Biochemist: A cysteine sits on one of this target's helices, with acidic and greasy side chains for neighbours. The protein is a bacterial dienelactone hydrolase domain-containing protein, and we start from a 92-residue minibinder.

Target sequence: MNLVLITDIFGITSGLLEISKQLNAQIIDPYAGVEMHFNDEASAYAYFSENIGLDCYLEILSAKFESLNSATIAIGFSIGASVLWRYAAADTDGKLQRGYCFYGSQIRNYLQLVPNFPLQLILPKFEQHFSVAQLADDLAECKNLTIVKTGSLHGFMNRCSVNYDRQACQKQLQQLQAKYC

Starting binder: NPFITPEELEEAKEKAEELENAGKSPEAKELAARIKEALDNPDDDMLDRLRSALRSIYAASDRLEPAFVFAARLLYRVLQPAMARQRRRRRQ

Co-folded model of the target and the binder:
């Protein structure tokens, strides 16, 4: 099974490269494969917002996915999860078998979309700017969607996040590894 | 082309020159040439040809020079408002 990781605003990091090795997964990032080494989330957010944006990242993702030659599992984090959500509603290729959207907070701005392949939405316990419970309720009847609520915070899979949780992260990775590796 | 302003088109041509200068490999030079050709012929299909060329750059980004891919993103930012106007019109 071909596995693809879709980065958050930090892009490729040493932590993500370890995940890539553990899952034998490819990486799609918004920064042309360059490790950016952002010092903090605010710097990464400012750079992403000024130089990339959600629409450009979606174009990058779409171009990479159109070149796929085998059945693929896609795993997106934060903004990468939101881009995967948007892509899934427009997918016409049939190569993507399942997707995993970890804490894709911008999905709340695209509730009308329906994924064309099975997606699992992994929600954090809390989001600062909106109700996670309301988001889950708004999506309760969405076809092709499974919602998983966690006790974890936004960014728990990313070593660069203040909310990183090594045990919760490894639990998710071990489940993915057991299923696809 | 009814969706791009003269100011946007001129800026796009400037960014296309920067893109051409950043491309060293034969593949990068071919892609830059596609973009310049599209901009030299601003008919109704110009934005579609530019989008196709930019998508080819993104698909190949792992084997292209980072400076070339960065220049392509600057070009996309200039074109994004025009592409958005075209997309909105087509949904109507």
């Amino acid at each position: 099974m071909n596995l693809v990781l879709i980065t958050d605003i930090f892009g490729i990091t040493s932590g993500l490269l370890e995940i890539s090795k553990q899952l034998n997964a490819q990486i799609i990032d918004p920064y042309a494969g360059v490790e950016m080494h952002f010092n903090d989330e605010a710097s990464a957010y400012a750079y992403f917002s000024e130089n990339i944006g959600l629409d450009c990242y979606l174009e990058i993702l779409s171009a990479k996915f159109e070149s796929l030659n085998s059945a693929t599992i896609a795993i997106g984090f934060s903004i990468g999860a939101s881009v995967l959500w948007r892509y899934a509603a427009a997918d016409t290729d049939g190569k993507l078998q399942r997707g995993y959207c970890f804490y894709g907070s911008q999905i709340r701005n695209y509730l009308q979309l329906v994924p064309n392949f099975p997606l699992q939405l992994i929600l954090p316990k809390f989001e600062q700017h909106f109700s996670v419970a309301q988001l889950a309720d708004d999506l309760a009847e969405c076809k092709n969607l499974t919602i998983v609520k966690t006790g974890s915070l936004h960014g728990f899979m990313n070593r660069c996040s203040v909310n990183y949780d090594r045990q919760a992260c490894q639990k998710q990775l071990q489940q993915l590894q057991a299923k696809y590796c | 082309n009814p969706f791009i302003t003269p100011e946007e088109l001129e800026e796009a041509k400037e960014k296309a020159e920067e893109l051409e200068n950043a491309g060293k490999s034969p593949e990068a030079k071919e892609l830059a040439a596609r973009i310049k050709e599209a901009l030299d012929n601003p008919d109704d299909d110009m934005l579609d040809r530019l989008r196709s060329a930019l998508r080819s750059i993104y698909a190949a980004s792992d084997r292209l020079e980072p400076a070339f891919v960065f220049a392509a993103r600057l070009l996309y930012r200039v074109l994004q408002p025009a592409m958005a106007r075209q997309r909105r019109r087509r949904r109507q």

Structural biologist: Nothing here is measured: the structures and outcomes all come from computation.

Biochemist: The first mutant of the binder has Tyr58→Thr and Ala59→Leu in helix 3, and Pro66→Lys in helix 4. What do the old residues touch, and are the swaps a help, a hindrance or neither?

Structural biologist: The starting binder has no reliable placement on the target, so I can't name contacts. A hindrance, by prediction. The mutant doesn't settle either, leaving no interface to explain the drop.

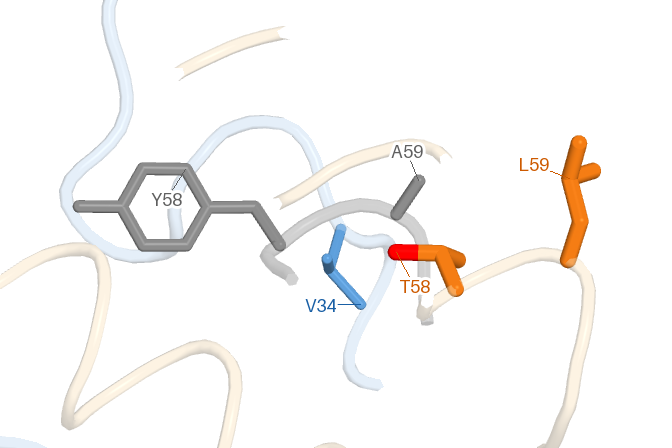
Tyr58→Thr and Ala59→Leu near target Val34, with the old binder overlaid on the new pose; old side chains are gray, new ones orange and target residues blue. These views use one predicted model apiece and draw its polar contacts as dashes; the text counts only contacts that most of the models share.

Biochemist: From the same unplaced start, take Tyr58→Leu, Ser61→Ala in the loop after helix 3, and Arg77→Lys in helix 4. Weaker or stronger?

Structural biologist: Weaker, in the model. Again there is no dependable pose to give a reason.

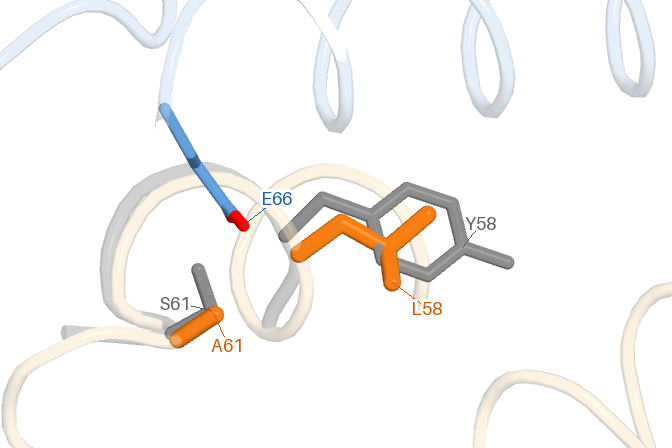
Tyr58→Leu and Ser61→Ala near target Glu66, with the old binder overlaid on the new pose.

Biochemist: How would you describe the impact of Tyr58→Phe, with Phe70→Met and Arg87→Glu in helix 4, again on the unplaced start?

Structural biologist: Strongly positive, the prediction says, and the binder now docks convincingly. Phe58 lies against target Glu59 and Ile60, and Met70 against target Tyr31 and Tyr47. Glu87 has no lasting contact. Losing the hydroxyl may make ring 58 easier to bury, and flexible methionine may fit the tyrosines better, but no swap can take sole credit. All three go into the template, our best design so far.

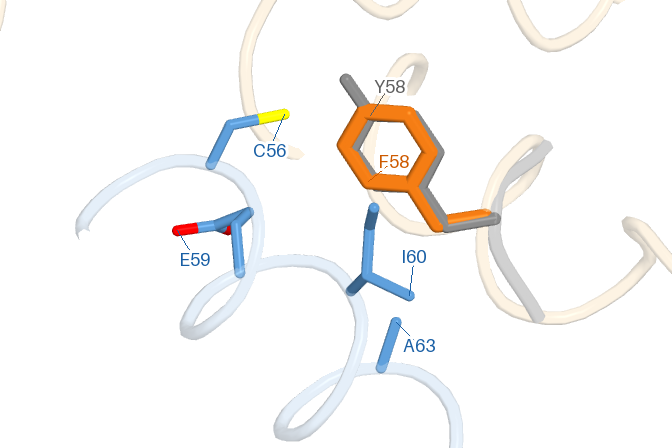
Tyr58→Phe with target Cys56, Glu59, Ile60 and Ala63.

Biochemist: In that template, binder Arg51 in helix 3 forms a salt bridge with target Glu59, Ala59 rests on target Ala63, and Pro66 on target Val34. Your verdict on Arg51→Asn, Ala59→Val and Pro66→Val?

Structural biologist: A major predicted hindrance, with no trustworthy pose left. Asparagine can't supply the charge, and branched valine may crowd position 59, though I can't separate the effects.

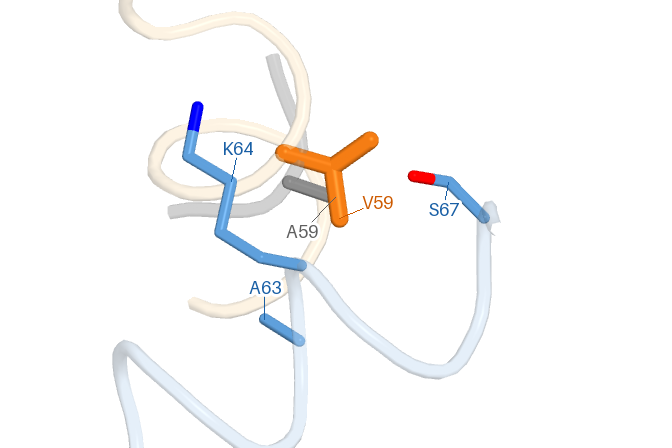
Ala59→Val with target Ala63, Lys64 and Ser67.

Biochemist: Those same contacts at 51 and 59, and the ring's contact with target Glu59 and Ile60, are in play with Arg51→Lys, Phe58→Tyr and Ala59→Ser. Weaker or stronger?

Structural biologist: Much weaker, as modelled, and the docking becomes uncertain. Lysine keeps the charge, so I suspect the two new hydroxyls at packing positions, although arginine's shape may matter too.

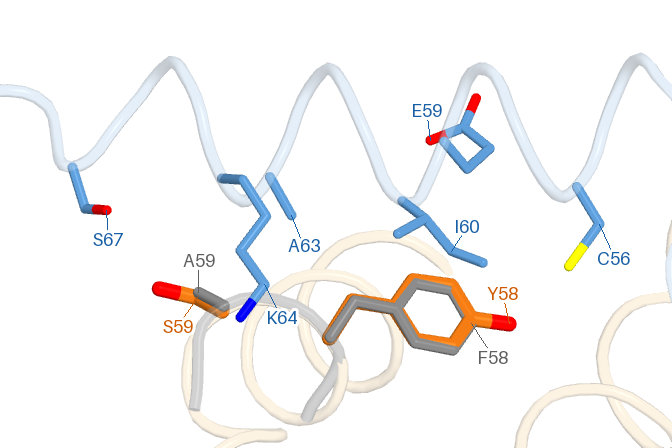
Phe58→Tyr and Ala59→Ser with target Glu59, Ile60, Ala63 and Lys64.

Biochemist: Binder Asp62, in the loop, grazes target Lys64. In helix 4, Leu74 grazes target Asn51 and Gln80 hydrogen-bonds to target Asp55. What is the impact of Asp62→Asn, Leu74→Asp and Gln80→Asn, plus Ala59→Thr against target Ala63?

Structural biologist: Very negative, by prediction, with no firm placement. The shorter Asn80 may fall short of Asp55, and Asp74 brings negative charge toward an acidic surface.

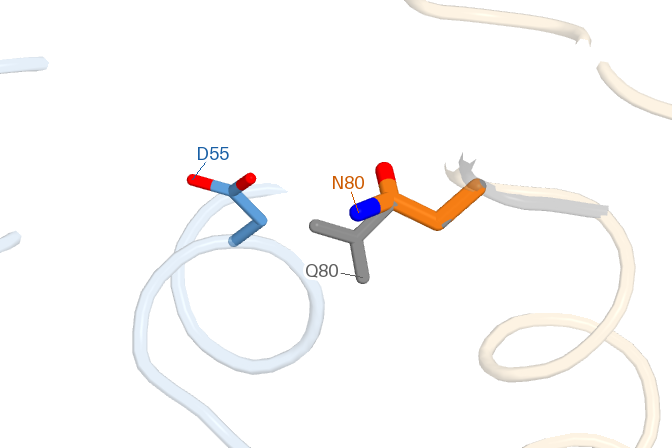
Gln80→Asn with target Asp55, overlaid on the template's pose.

Biochemist: Binder Ser61 hydrogen-bonds to target Lys64, Arg51 pairs with target Glu59, and Met70 meets the two tyrosines. Do Arg51→His, Ser61→Trp and Met70→Tyr help or hinder?

Structural biologist: They are expected to hinder badly, and the pose is no longer reliable. Histidine is mostly neutral, tryptophan lacks serine's hydroxyl, and tyrosine puts a rigid ring back at 70. Any of these could contribute.

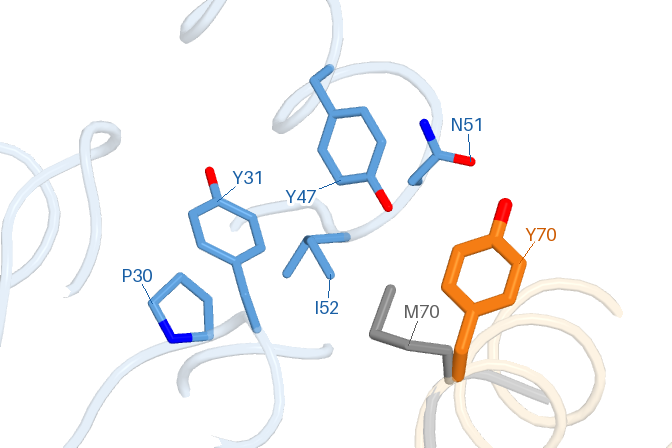
Met70→Tyr with target Tyr31, Tyr47 and Ile52, overlaid on the template's pose.

Biochemist: What about Met70→Leu alone, at that contact with target Tyr31 and Tyr47? Weaker or stronger?

Structural biologist: Predicted weaker. The binder still docks, but Leu70 loses Tyr31 and only brushes Tyr47. Being greasy seems insufficient here; methionine's longer, unbranched chain probably reaches where leucine's can't.

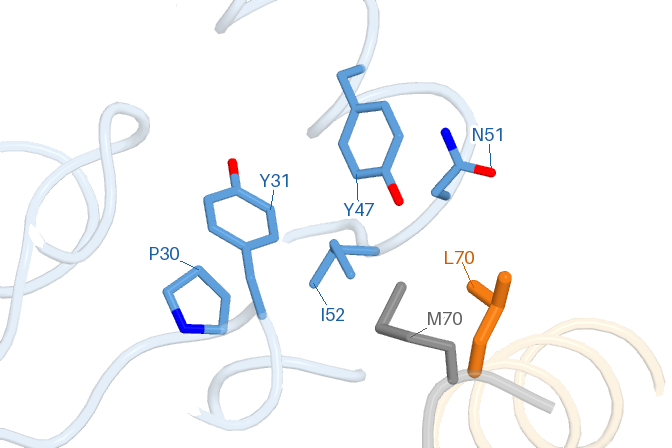
Met70→Leu with target Pro30, Tyr31, Tyr47 and Ile52.

Biochemist: Binder Arg55, in helix 3, forms salt bridges with target Glu59 and Glu66. How would you describe Arg55→Ala, together with Phe58→Met at target Glu59 and Ile60, Pro66→Ile at Val34, and Leu74→Met at the edge of Asn51?

Structural biologist: Sharply negative in the prediction, with no settled complex. Alanine can make neither salt bridge and position 58 loses its flat ring, which are plausible costs among four swaps.

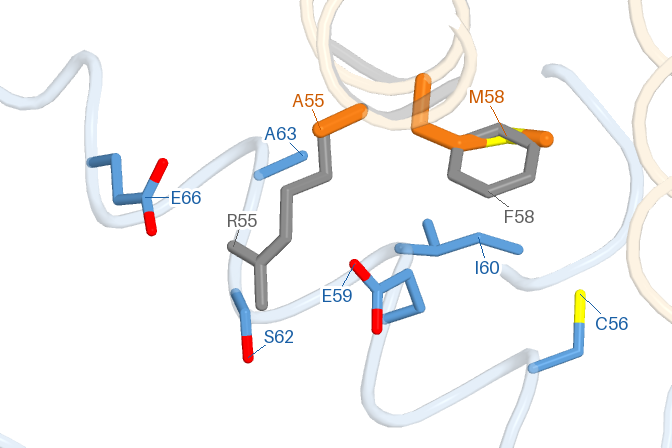
Arg55→Ala and Phe58→Met with target Glu59, Ile60 and Glu66, overlaid on the template's pose.

Biochemist: Your verdict on Ala59→Phe facing target Ala63, Asp62→Gln beside target Lys64, and Met70→Tyr at the tyrosine pair?

Structural biologist: A large computed hindrance, and the placement turns doubtful. Phenylalanine may be too bulky where a methyl group already touches the target. Tyr70 is suspect again, but it never appears alone.

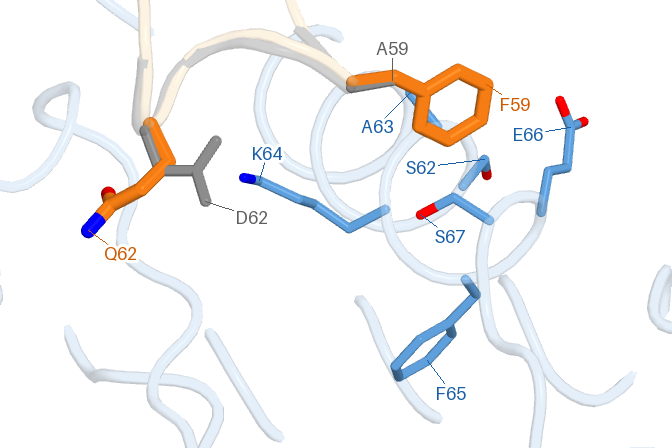
Ala59→Phe and Asp62→Gln with target Ala63, Lys64 and Glu66, overlaid on the template's pose.

Biochemist: Binder Tyr76, in helix 4, leans on target Cys56 and Glu59. Combine Tyr76→Glu with Phe58→Leu, Ala59→Arg and Leu74→Lys, at the contacts with Glu59 and Ile60, Ala63 and Asn51. Weaker or stronger?

Structural biologist: Far weaker, the model says, without a credible pose. Two rings leave the interface, and Glu76 would put like charges together at target Glu59.

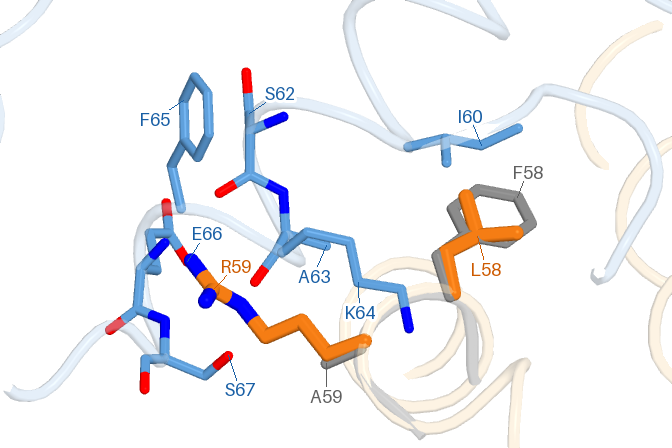
Phe58→Leu and Ala59→Arg with target Ile60, Ala63 and Glu66, overlaid on the template's pose.

Biochemist: Binder Arg73, also in helix 4, lies on target Ile52 and Cys56. What is the impact of Arg73→Lys with Tyr76→Gln, next to Cys56 and Glu59, and Arg55→Glu at the two salt bridges?

Structural biologist: Heavily negative, as predicted, and no definite pose survives. Reversing the charge at 55 probably turns attraction to two glutamates into repulsion. Losing the ring at 76 may add to that.

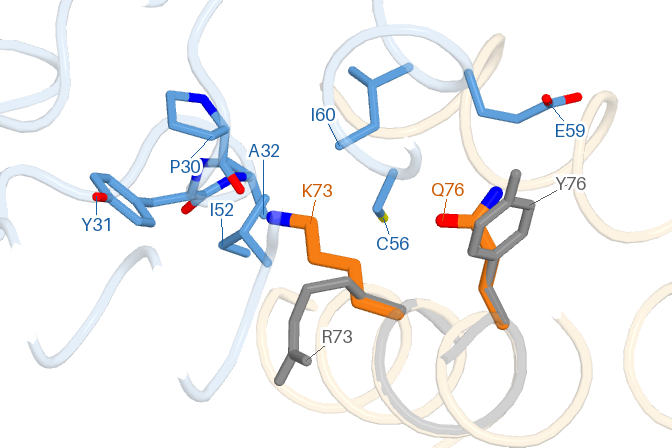
Arg73→Lys and Tyr76→Gln with target Ile52, Cys56 and Glu59, overlaid on the template's pose.

Biochemist: Suppose Arg55→Glu and Arg73→Lys come instead with Ser61→Val and Gln80→Ser, at the hydrogen bonds to target Lys64 and Asp55. Help or hindrance?

Structural biologist: A severe hindrance, computationally, and the binder again fails to settle. Keeping Tyr76 is not enough. The charge reversal remains a suspect, and both hydrogen bonds are now at risk.

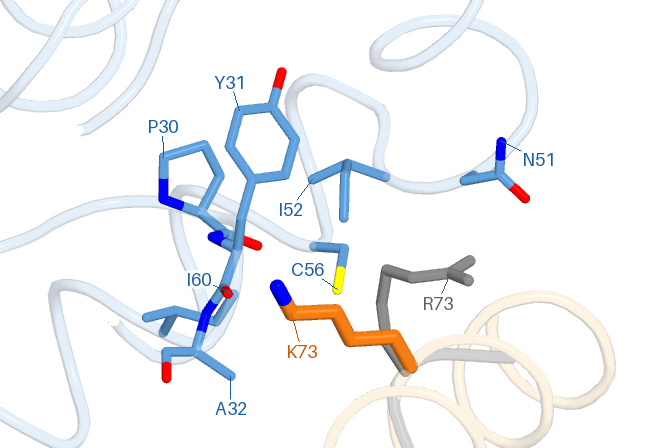
Arg73→Lys with target Ile52, Cys56 and Ile60, overlaid on the template's pose.

Biochemist: Take Arg73→Met by itself, on target Ile52 and Cys56. Weaker or stronger?

Structural biologist: Much stronger, by prediction. Met73 keeps both contacts and adds target Pro30, Ala32 and Ile60. Binder Tyr76 also gains packing on target Asp55 and a hydrogen bond to Glu59. Although acids surround it, the patch under 73 is nonpolar, so it likely prefers a long chain without a charged tip. This mutant becomes the template.

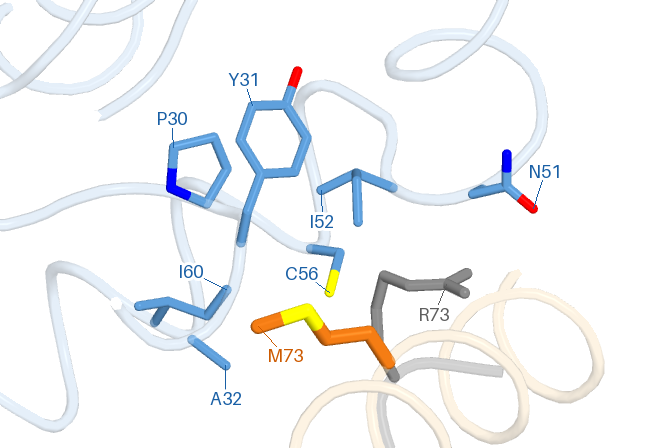
Arg73→Met with target Pro30, Ala32, Ile52, Cys56 and Ile60.

Biochemist: Here binder Asp62 skims target Lys64, Pro66 sits on Val34, Leu74 now rests on Asn51, and Met83 in helix 4 has no regular partner. How would you describe Asp62→Ser, Pro66→Val, Leu74→Pro and Met83→Phe?

Structural biologist: Positive, in the prediction, and all four are kept. Ser62 still skims Lys64 and Val66 still sits on Val34, while Pro74 and Phe83 have no steady partners. Met70 loses Tyr47, and Met73 loses Ala32 and Ile60, so the contacts don't explain the gain. Val66 is evidently tolerated here, which suggests its companions were the trouble earlier.

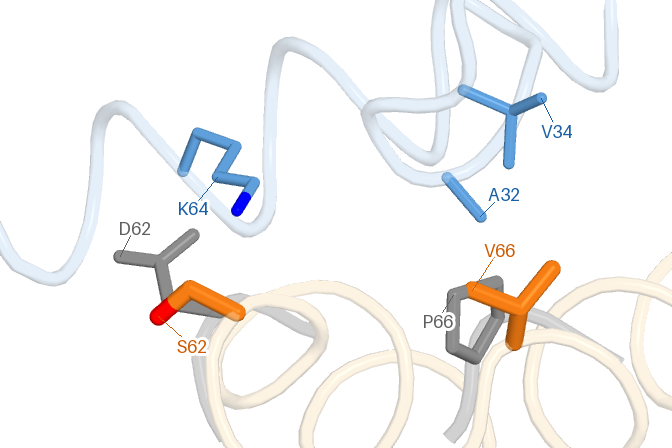
Pro66→Val and Asp62→Ser with target Ala32, Val34 and Lys64.

Biochemist: Which design comes out best overall?

Structural biologist: That one, with a confidently modelled interface and predicted binding far better than the start's.

Final binder: NPFITPEELEEAKEKAEELENAGKSPEAKELAARIKEALDNPDDDMLDRLRSALRSIFAASSRLEVAFVMAAMPLYRVLQPAFARQERRRRQ

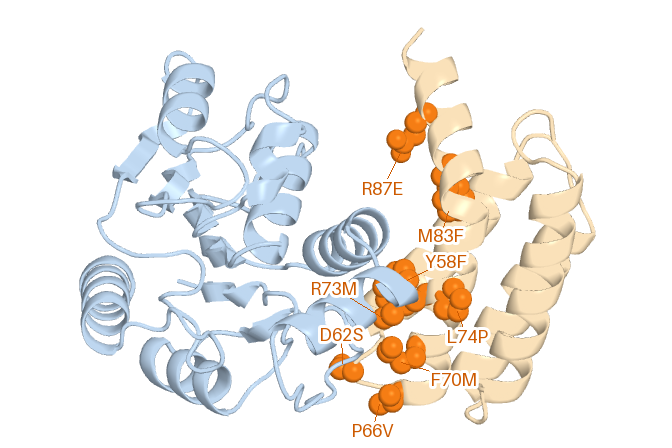
The final complex, with the target pale blue, the binder pale orange and side chains that differ from the start as orange spheres.

Biochemist: So what does this target want from a binder?

Structural biologist: The predictions favor nonpolar packing bordered by polar contacts. Binder Met73 covers target Ile52 and Cys56, and Met70 covers Tyr31 and Ala32. Single swaps support both: methionine beats arginine at 73 and leucine at 70. Rings at Phe58 and Tyr76 pack around target Glu59, little Ala59 meets Ala63, and Val66 and Val69 meet Val34 and Ala32.

Around them, binder Arg51 and Arg55 pair with target Glu59, and Arg55 also with Glu66. Arg77 hydrogen-bonds to the backbone of target Ser49, Glu50 and Ile52, Gln80 to Asp55, and Ser61 to Lys64.

The predictions argue against charge at 73 and leucine at 70. More tentatively, since those swaps come in groups, they disfavor acids facing the target's glutamates, anything larger than alanine at 59, tyrosine at 58 or 70, and giving up the rings, salt bridges or hydrogen bonds.